Engineer: The target is a Sel1 repeat-containing protein from Sphaerotilaceae: MRPWIALALSTLINLCCWPAAHAAEPVPAGESVAVLQGQADQGDRSARTRLARRYETGEGVPQDVGKAAQLYEQAAHLGDPDAQFALAAMFREGRGVEQDRLFSLVWLRKAATNGHPQARAMVGLPPLVPPPVPPAPAAAASR

The starting design is a 78-residue minibinder: SFFFIPKAPGKMSLPEIYIARKMAKHQLSKTQKALAKAKKSGKASPEEIKKLEDMIIYLQAFIQVLNMKEAEEKAAQA

In silico complex, binder last:
Amino acid sequence: MRPWIALALSTLINLCCWPAAHAAEPVPAGESVAVLQGQADQGDRSARTRLARRYETGEGVPQDVGKAAQLYEQAAHLGDPDAQFALAAMFREGRGVEQDRLFSLVWLRKAATNGHPQARAMVGLPPLVPPPVPPAPAAAASR
Amino acid sequence: SFFFIPKAPGKMSLPEIYIARKMAKHQLSKTQKALAKAKKSGKASPEEIKKLEDMIIYLQAFIQVLNMKEAEEKAAQA
Repeated sequence: MRPWIALALSTLINLCCWPAAHAAEPVPAGESVAVLQGQADQGDRSARTRLARRYETGEGVPQDVGKAAQLYEQAAHLGDPDAQFALAAMFREGRGVEQDRLFSLVWLRKAATNGHPQARAMVGLPPLVPPPVPPAPAAAASR
Repeated sequence: SFFFIPKAPGKMSLPEIYIARKMAKHQLSKTQKALAKAKKSGKASPEEIKKLEDMIIYLQAFIQVLNMKEAEEKAAQA
């Protein structure tokens, strides 16, 4: 058995349980809007992205997709690939910003350039770490 | 050379799409070559490099929009 197959199976099991790995130290209100706002004010672009998601979903604050788009844009300009990817989706759908297919693709490609794995796949760039087994999309590519 | 490509307008005819895409692909090729030359020389500033990289990103996105408009227009004519 190749070692990367065992690693891939372990990853699939973790997907079913989807751990909150980004929050290794749970704070009961640690990801509160107030905490996220303070971290974002200190220049933490990842905290600004998480704050934007709270406004986008209405989790912990009343939903405000316009505010979410503003926060994503600020983080995207700081180079946060997750914010760039989220902003691309918002432009594609016209959520919190006027729909704009060109800006959506521009931000998608910037996210890919900055290492966002899904964005890289969507624009056809190779993964930053080669997959252990090449995907087999031969059924789709045979046409 | 500075290149203004406005937001992809609404409806475009197939000839307009083909001309815009040919021009954008030509500019993309030139910009990619300019970036490669700038990186190889080692004399280009980080700002010059970023400007070339951002132009490549924009042109690639613009070409992708034109490809989508072509598919939409061909489907409408079918």

Where do they meet?

Analyst: The binder's second helix lies along the target's Leu102, Leu105 and Val106, which are flanked by positively charged Arg101, Arg109 and Lys110. The binder's N-terminal loop reaches target Asp100. Every structure and outcome here is computed, not measured.

Engineer: Does Lys7Trp + Gln60Arg damage predicted binding?

Analyst: It does, severely, and no reliable pose emerges. Lys7 loses the charge it paired with target Asp100, while Arg60 puts a positive charge where glutamine rested against target Arg109. Either could be responsible.

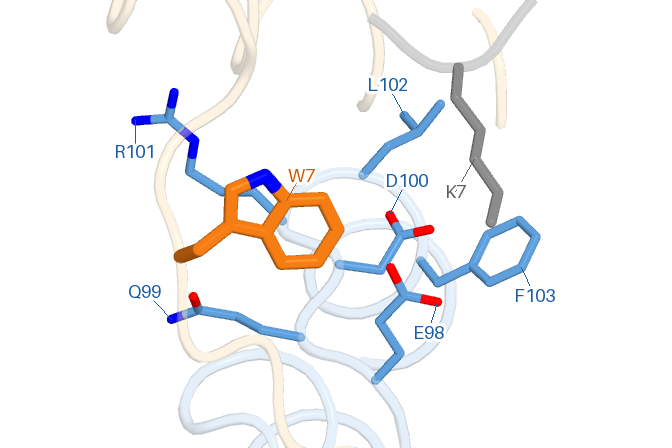
Lys7Trp near target Asp100 and Phe103, with the old side chain gray, the new one orange and target residues blue, as in all close-ups. The close-ups each come from a single predicted structure, whose polar contacts are dashed; a bond that most other predictions lack is treated as absent in the text.

Engineer: Would Phe3Asn + Ala8Ser leave predicted binding unaffected?

Analyst: No, it rises, and this candidate becomes the template for further changes. Ala8 only grazed target Leu102, whereas Ser8 hydrogen-bonds to that residue's backbone and to target Asp100. Position 3 has no lasting contact either way, so serine is the likelier contributor.

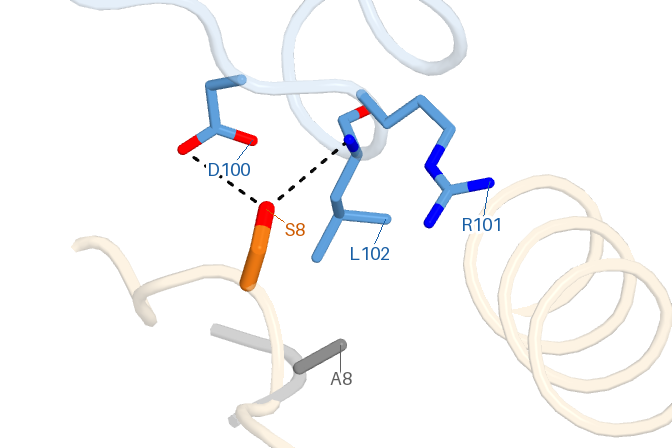
Ala8Ser beside target Asp100, Arg101 and Leu102.

Engineer: Is Phe2Tyr + Ile5Leu predicted to gain affinity?

Analyst: Yes, and both changes enter the template. The contacts don't explain it: neither residue at position 2 engages the target steadily, and Leu5 only brushes target Phe103, which Ile5 packed against.

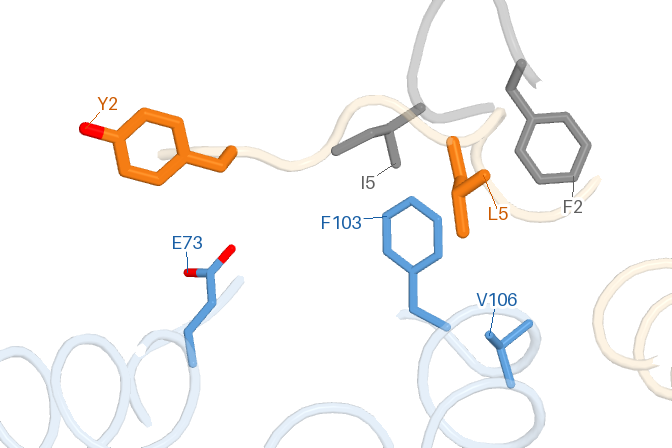
Phe2Tyr + Ile5Leu with target Glu73, Phe103 and Val106.

Engineer: Would you keep Tyr58Pro + Phe62Trp or drop it?

Analyst: Drop it; predicted binding falls sharply, with no dependable pose. Both original rings lie against target Leu102. Proline may disrupt the binder's helix, and tryptophan may be too bulky.

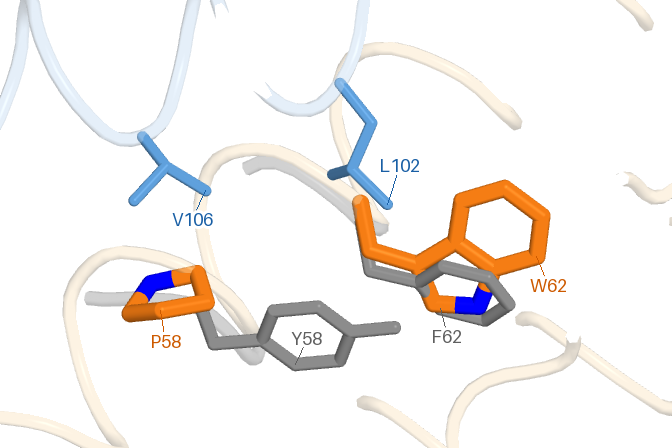
Tyr58Pro + Phe62Trp near target Leu102 and Val106.

Engineer: Would Leu5Phe + Asp54Ala hurt the modelled grip?

Analyst: Yes, badly, leaving the pose uncertain. Leu5 had only slight contact with target Phe103, but Asp54 made a salt bridge to target Lys110 that alanine cannot form. The pair doesn't separate their effects.

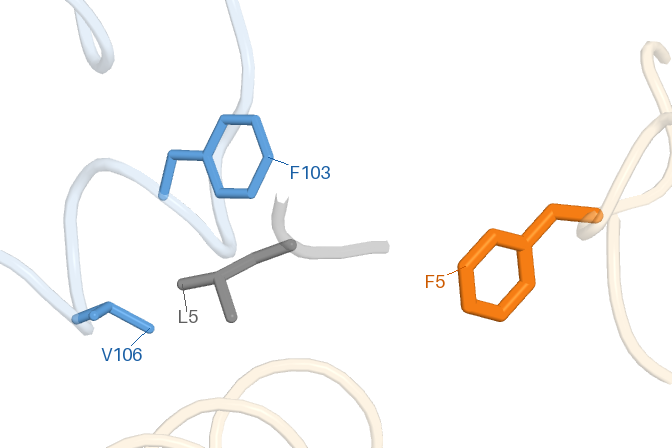
Leu5Phe near target Phe103 and Val106.

Engineer: Assess whether Met68Val damages binding.

Analyst: It does; predicted binding suffers, so Met68 stays. Methionine packs against target Leu15 and Arg101, while valine just skims Arg101. The shorter, branched side chain probably lacks the reach.

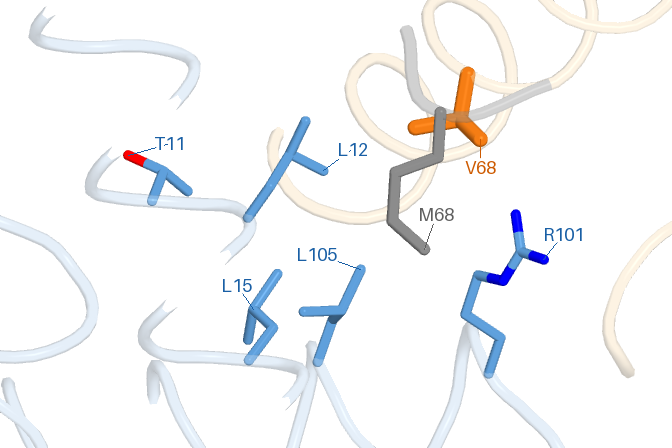
Met68Val with target Leu15, Arg101 and Leu105.

Engineer: Is it true that Phe4His would make no difference?

Analyst: No, binding is predicted to rise, and His4 joins the template. Neither side chain holds a steady target contact, but the backbone of binder Ser1 gains a hydrogen bond to target His77. The effect may be indirect, through how the loop settles.

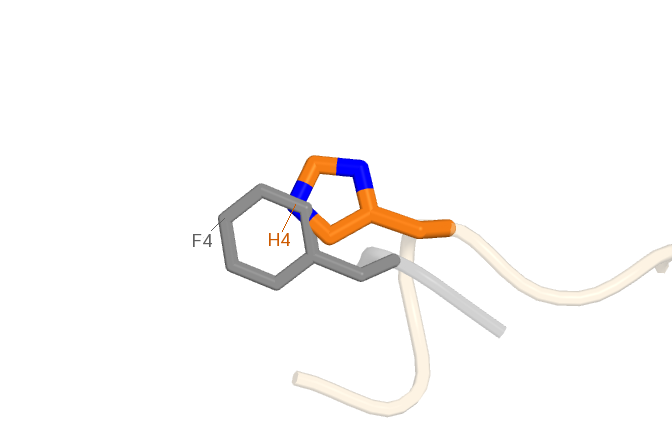
Phe4His, with no target residue close enough to draw.

Engineer: Is Asp54Gly a gain-of-affinity change?

Analyst: No, predicted affinity plunges and the pose becomes unreliable. Glycine gives up the salt bridge to target Lys110 and may loosen the helix. The candidate carrying helix-friendly alanine here also fares badly, which suggests the lost charge matters.

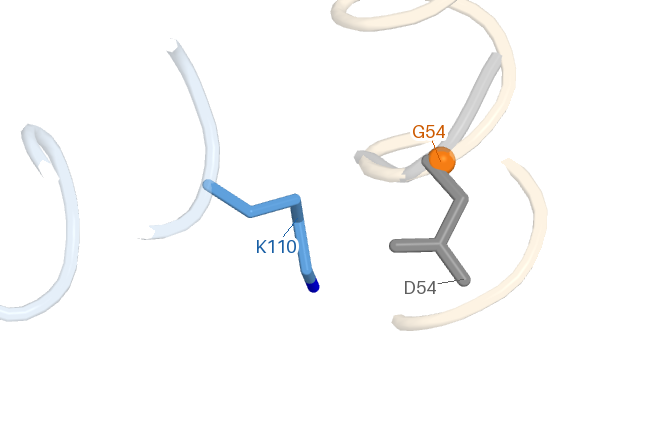
Asp54Gly beside target Lys110.

Engineer: Keep or drop Ala61Arg + Val65Thr?

Analyst: Drop it; modelled binding is far weaker, without a trustworthy pose. Ala61 nestles against target Leu105 and Val106, and Val65 against target Arg101 and Leu102. Arginine may crowd this largely hydrophobic patch, while threonine adds a hydroxyl that could go unpaired.

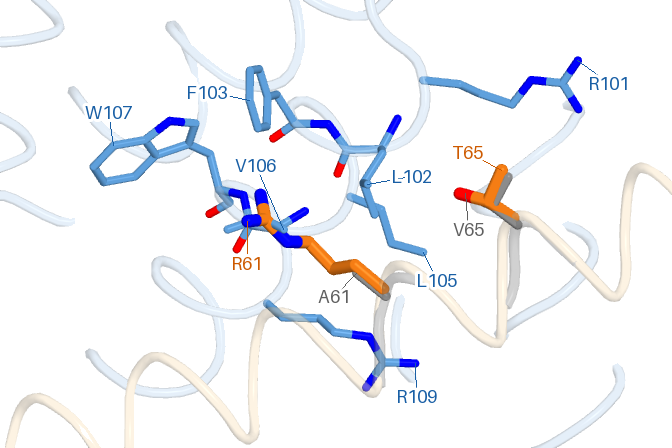
Ala61Arg + Val65Thr with target Arg101, Leu102, Leu105 and Val106.

Engineer: Would Gln64Thr + Glu72Asp weaken the binder's hold?

Analyst: Yes, it is predicted to, and the template stands. Thr64 still touches target Leu105 but loses glutamine's contact with target Leu15 and hydrogen bond to target Arg109. Asp72 keeps the charge yet loses the salt bridge to target Arg101. Both replacements seem too short.

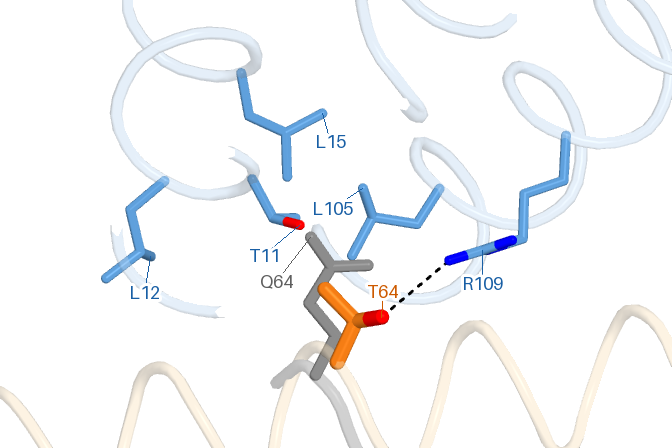
Gln64Thr with target Leu15, Leu105 and Arg109.

Engineer: Does Ser8His + Val65Trp damage binding?

Analyst: It does, heavily, in the prediction. Both positions keep their packing partners, but position 8 loses its backbone hydrogen bond to target Asp100. The pose shifts, perhaps to fit the bulk. Binder Leu5 now packs against target Phe103, but binder Ser1, Tyr2 and Lys7 lose the template's contacts with target His77, Val106 and Glu98, respectively.

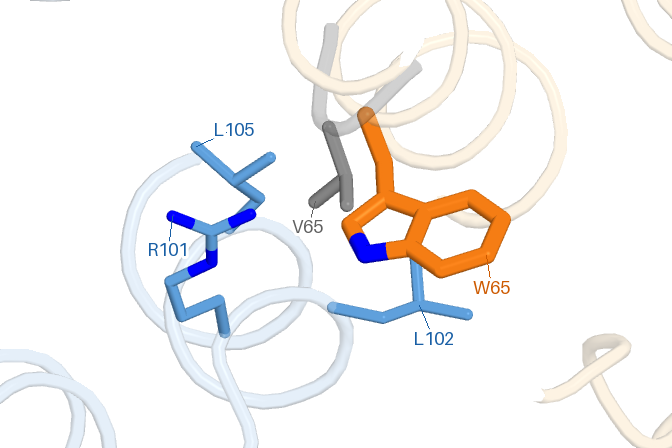
Val65Trp with target Arg101, Leu102 and Leu105.

Engineer: Would Tyr2Phe + Ser8Gly leave binding unaffected?

Analyst: Yes, predicted binding is essentially unchanged, so the template stays. Tyr2 by now lies against target Val106, Trp107 and Lys110, and phenylalanine does likewise. Gly8 loses contact with target Leu102 but keeps the backbone hydrogen bond to target Asp100. Neither hydroxyl appears essential.

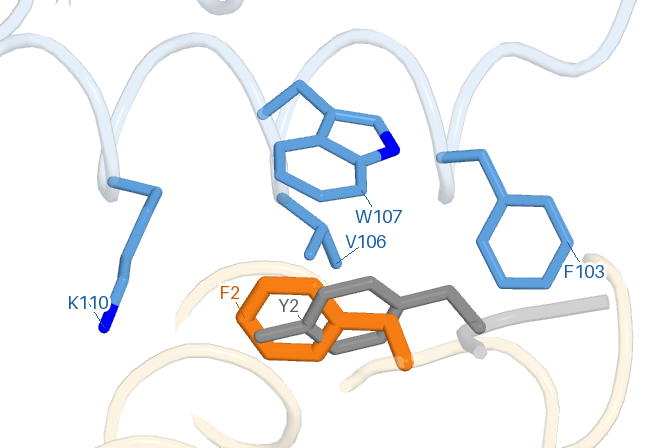
Tyr2Phe with target Val106, Trp107 and Lys110.

Engineer: Does Ala61Val gain affinity?

Analyst: No, predicted affinity drops steeply, and no convincing pose remains. Valine is hydrophobic too, so the likely problem is size: alanine's space against target Leu105 and Val106 seems too tight for branching. That also fits the arginine candidate.

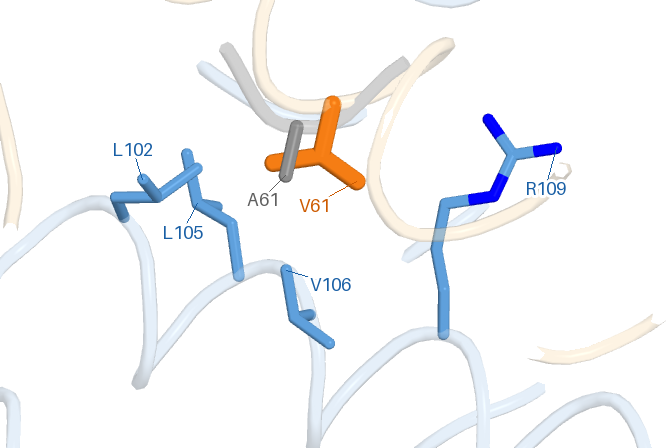
Ala61Val with target Leu102, Leu105 and Val106.

Engineer: Would you keep Ser8Asp + Met68Arg?

Analyst: No; predicted binding suffers greatly and the pose is unresolved. Ser8 bonded to target Asp100 and touched target Leu102, while Met68 lay against target Leu15 and Arg101. Each replacement may meet a like charge, Asp8 at Asp100 and Arg68 at Arg101.

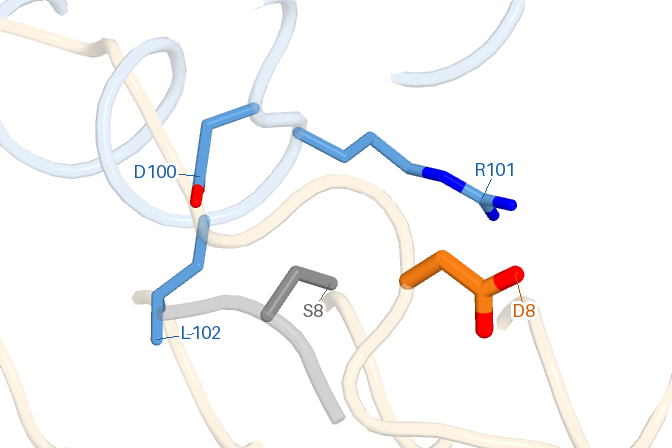
Ser8Asp beside target Asp100, Arg101 and Leu102.

Engineer: Would Leu5Phe + Lys7Tyr hurt the grip?

Analyst: Yes, modelled binding weakens, so neither is kept. Phe5 loses leucine's light touch on target Phe103. Tyr7 trades lysine's salt bridge to target Glu98 and packing against Phe103 for contact with target Leu102. The pose moves, and binder Ser1, Tyr2 and Ser8 let go of target His77, Trp107 and Asp100, respectively. Lysine may help anchor the loop.

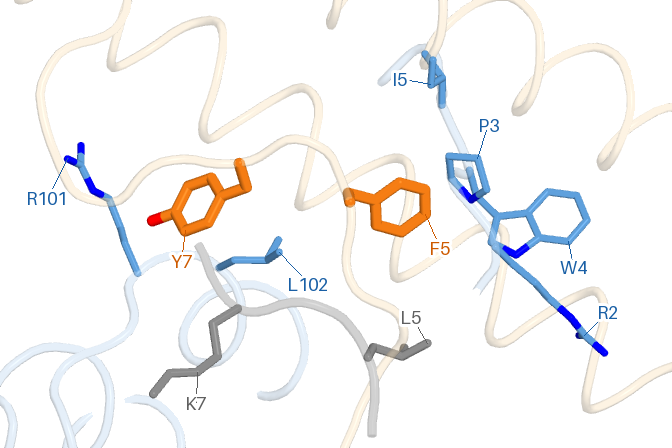
Leu5Phe + Lys7Tyr with target Trp4, Arg101 and Leu102.

Engineer: Assess whether Tyr2Phe + Lys50Glu damages binding.

Analyst: It doesn't; predicted binding improves, making this the template. Phe2 retains the contacts with target Val106, Trp107 and Lys110. Lys50 sat close to the like-charged Lys110 of the target, whereas Glu50 forms a salt bridge with it. That reversal probably explains the gain, though it isn't tested alone.

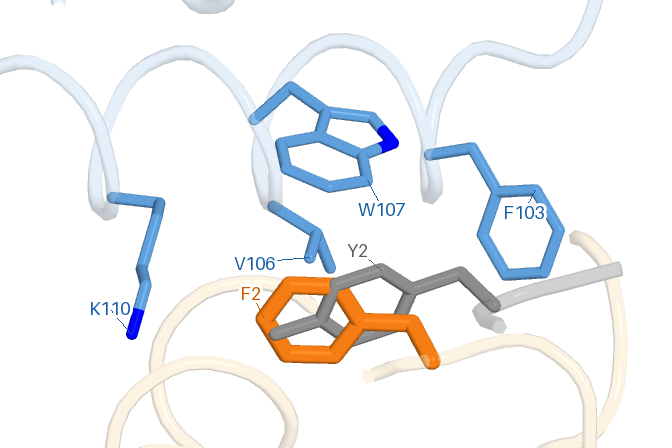
Tyr2Phe with target Phe103, Val106, Trp107 and Lys110.

Engineer: Which design is best overall?

Analyst: That last candidate: SFNHLPKSPGKMSLPEIYIARKMAKHQLSKTQKALAKAKKSGKASPEEIEKLEDMIIYLQAFIQVLNMKEAEEKAAQA

It carries Phe3Asn + Phe4His + Ile5Leu + Ala8Ser + Lys50Glu, with position 2 back to phenylalanine. Its predicted binding is far better than the starting design's, and its interface is modelled with confidence.

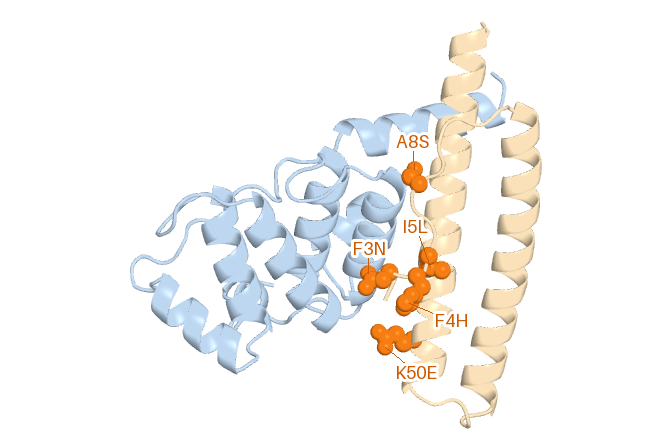
The final complex, with the target pale blue, the binder pale orange and side chains that differ from the start as orange spheres.

Engineer: What does this target want from a binder?

Analyst: The predictions favor a helix with a snug hydrophobic face against target Leu102, Leu105 and Val106, built from binder Ile57, Tyr58, Phe62, Val65 and a small Ala61. Around it they favor acidic Glu50 and Asp54 for target Lys110, long Glu72 and Met68 for target Arg101, and neutral, polar Gln60 and Gln64 for target Arg109.

In the binder's loop, they favor an aromatic ring at 2, lysine at 7 near target Glu98, and a small residue at 8 whose backbone bonds to target Asp100. They disfavor enlarging position 61 or shortening 68. With less certainty, since those changes come in pairs, they also disfavor proline in the helix, bulk at 65, shorter side chains at 64 and 72, and positive charges facing the target's arginines and Lys110.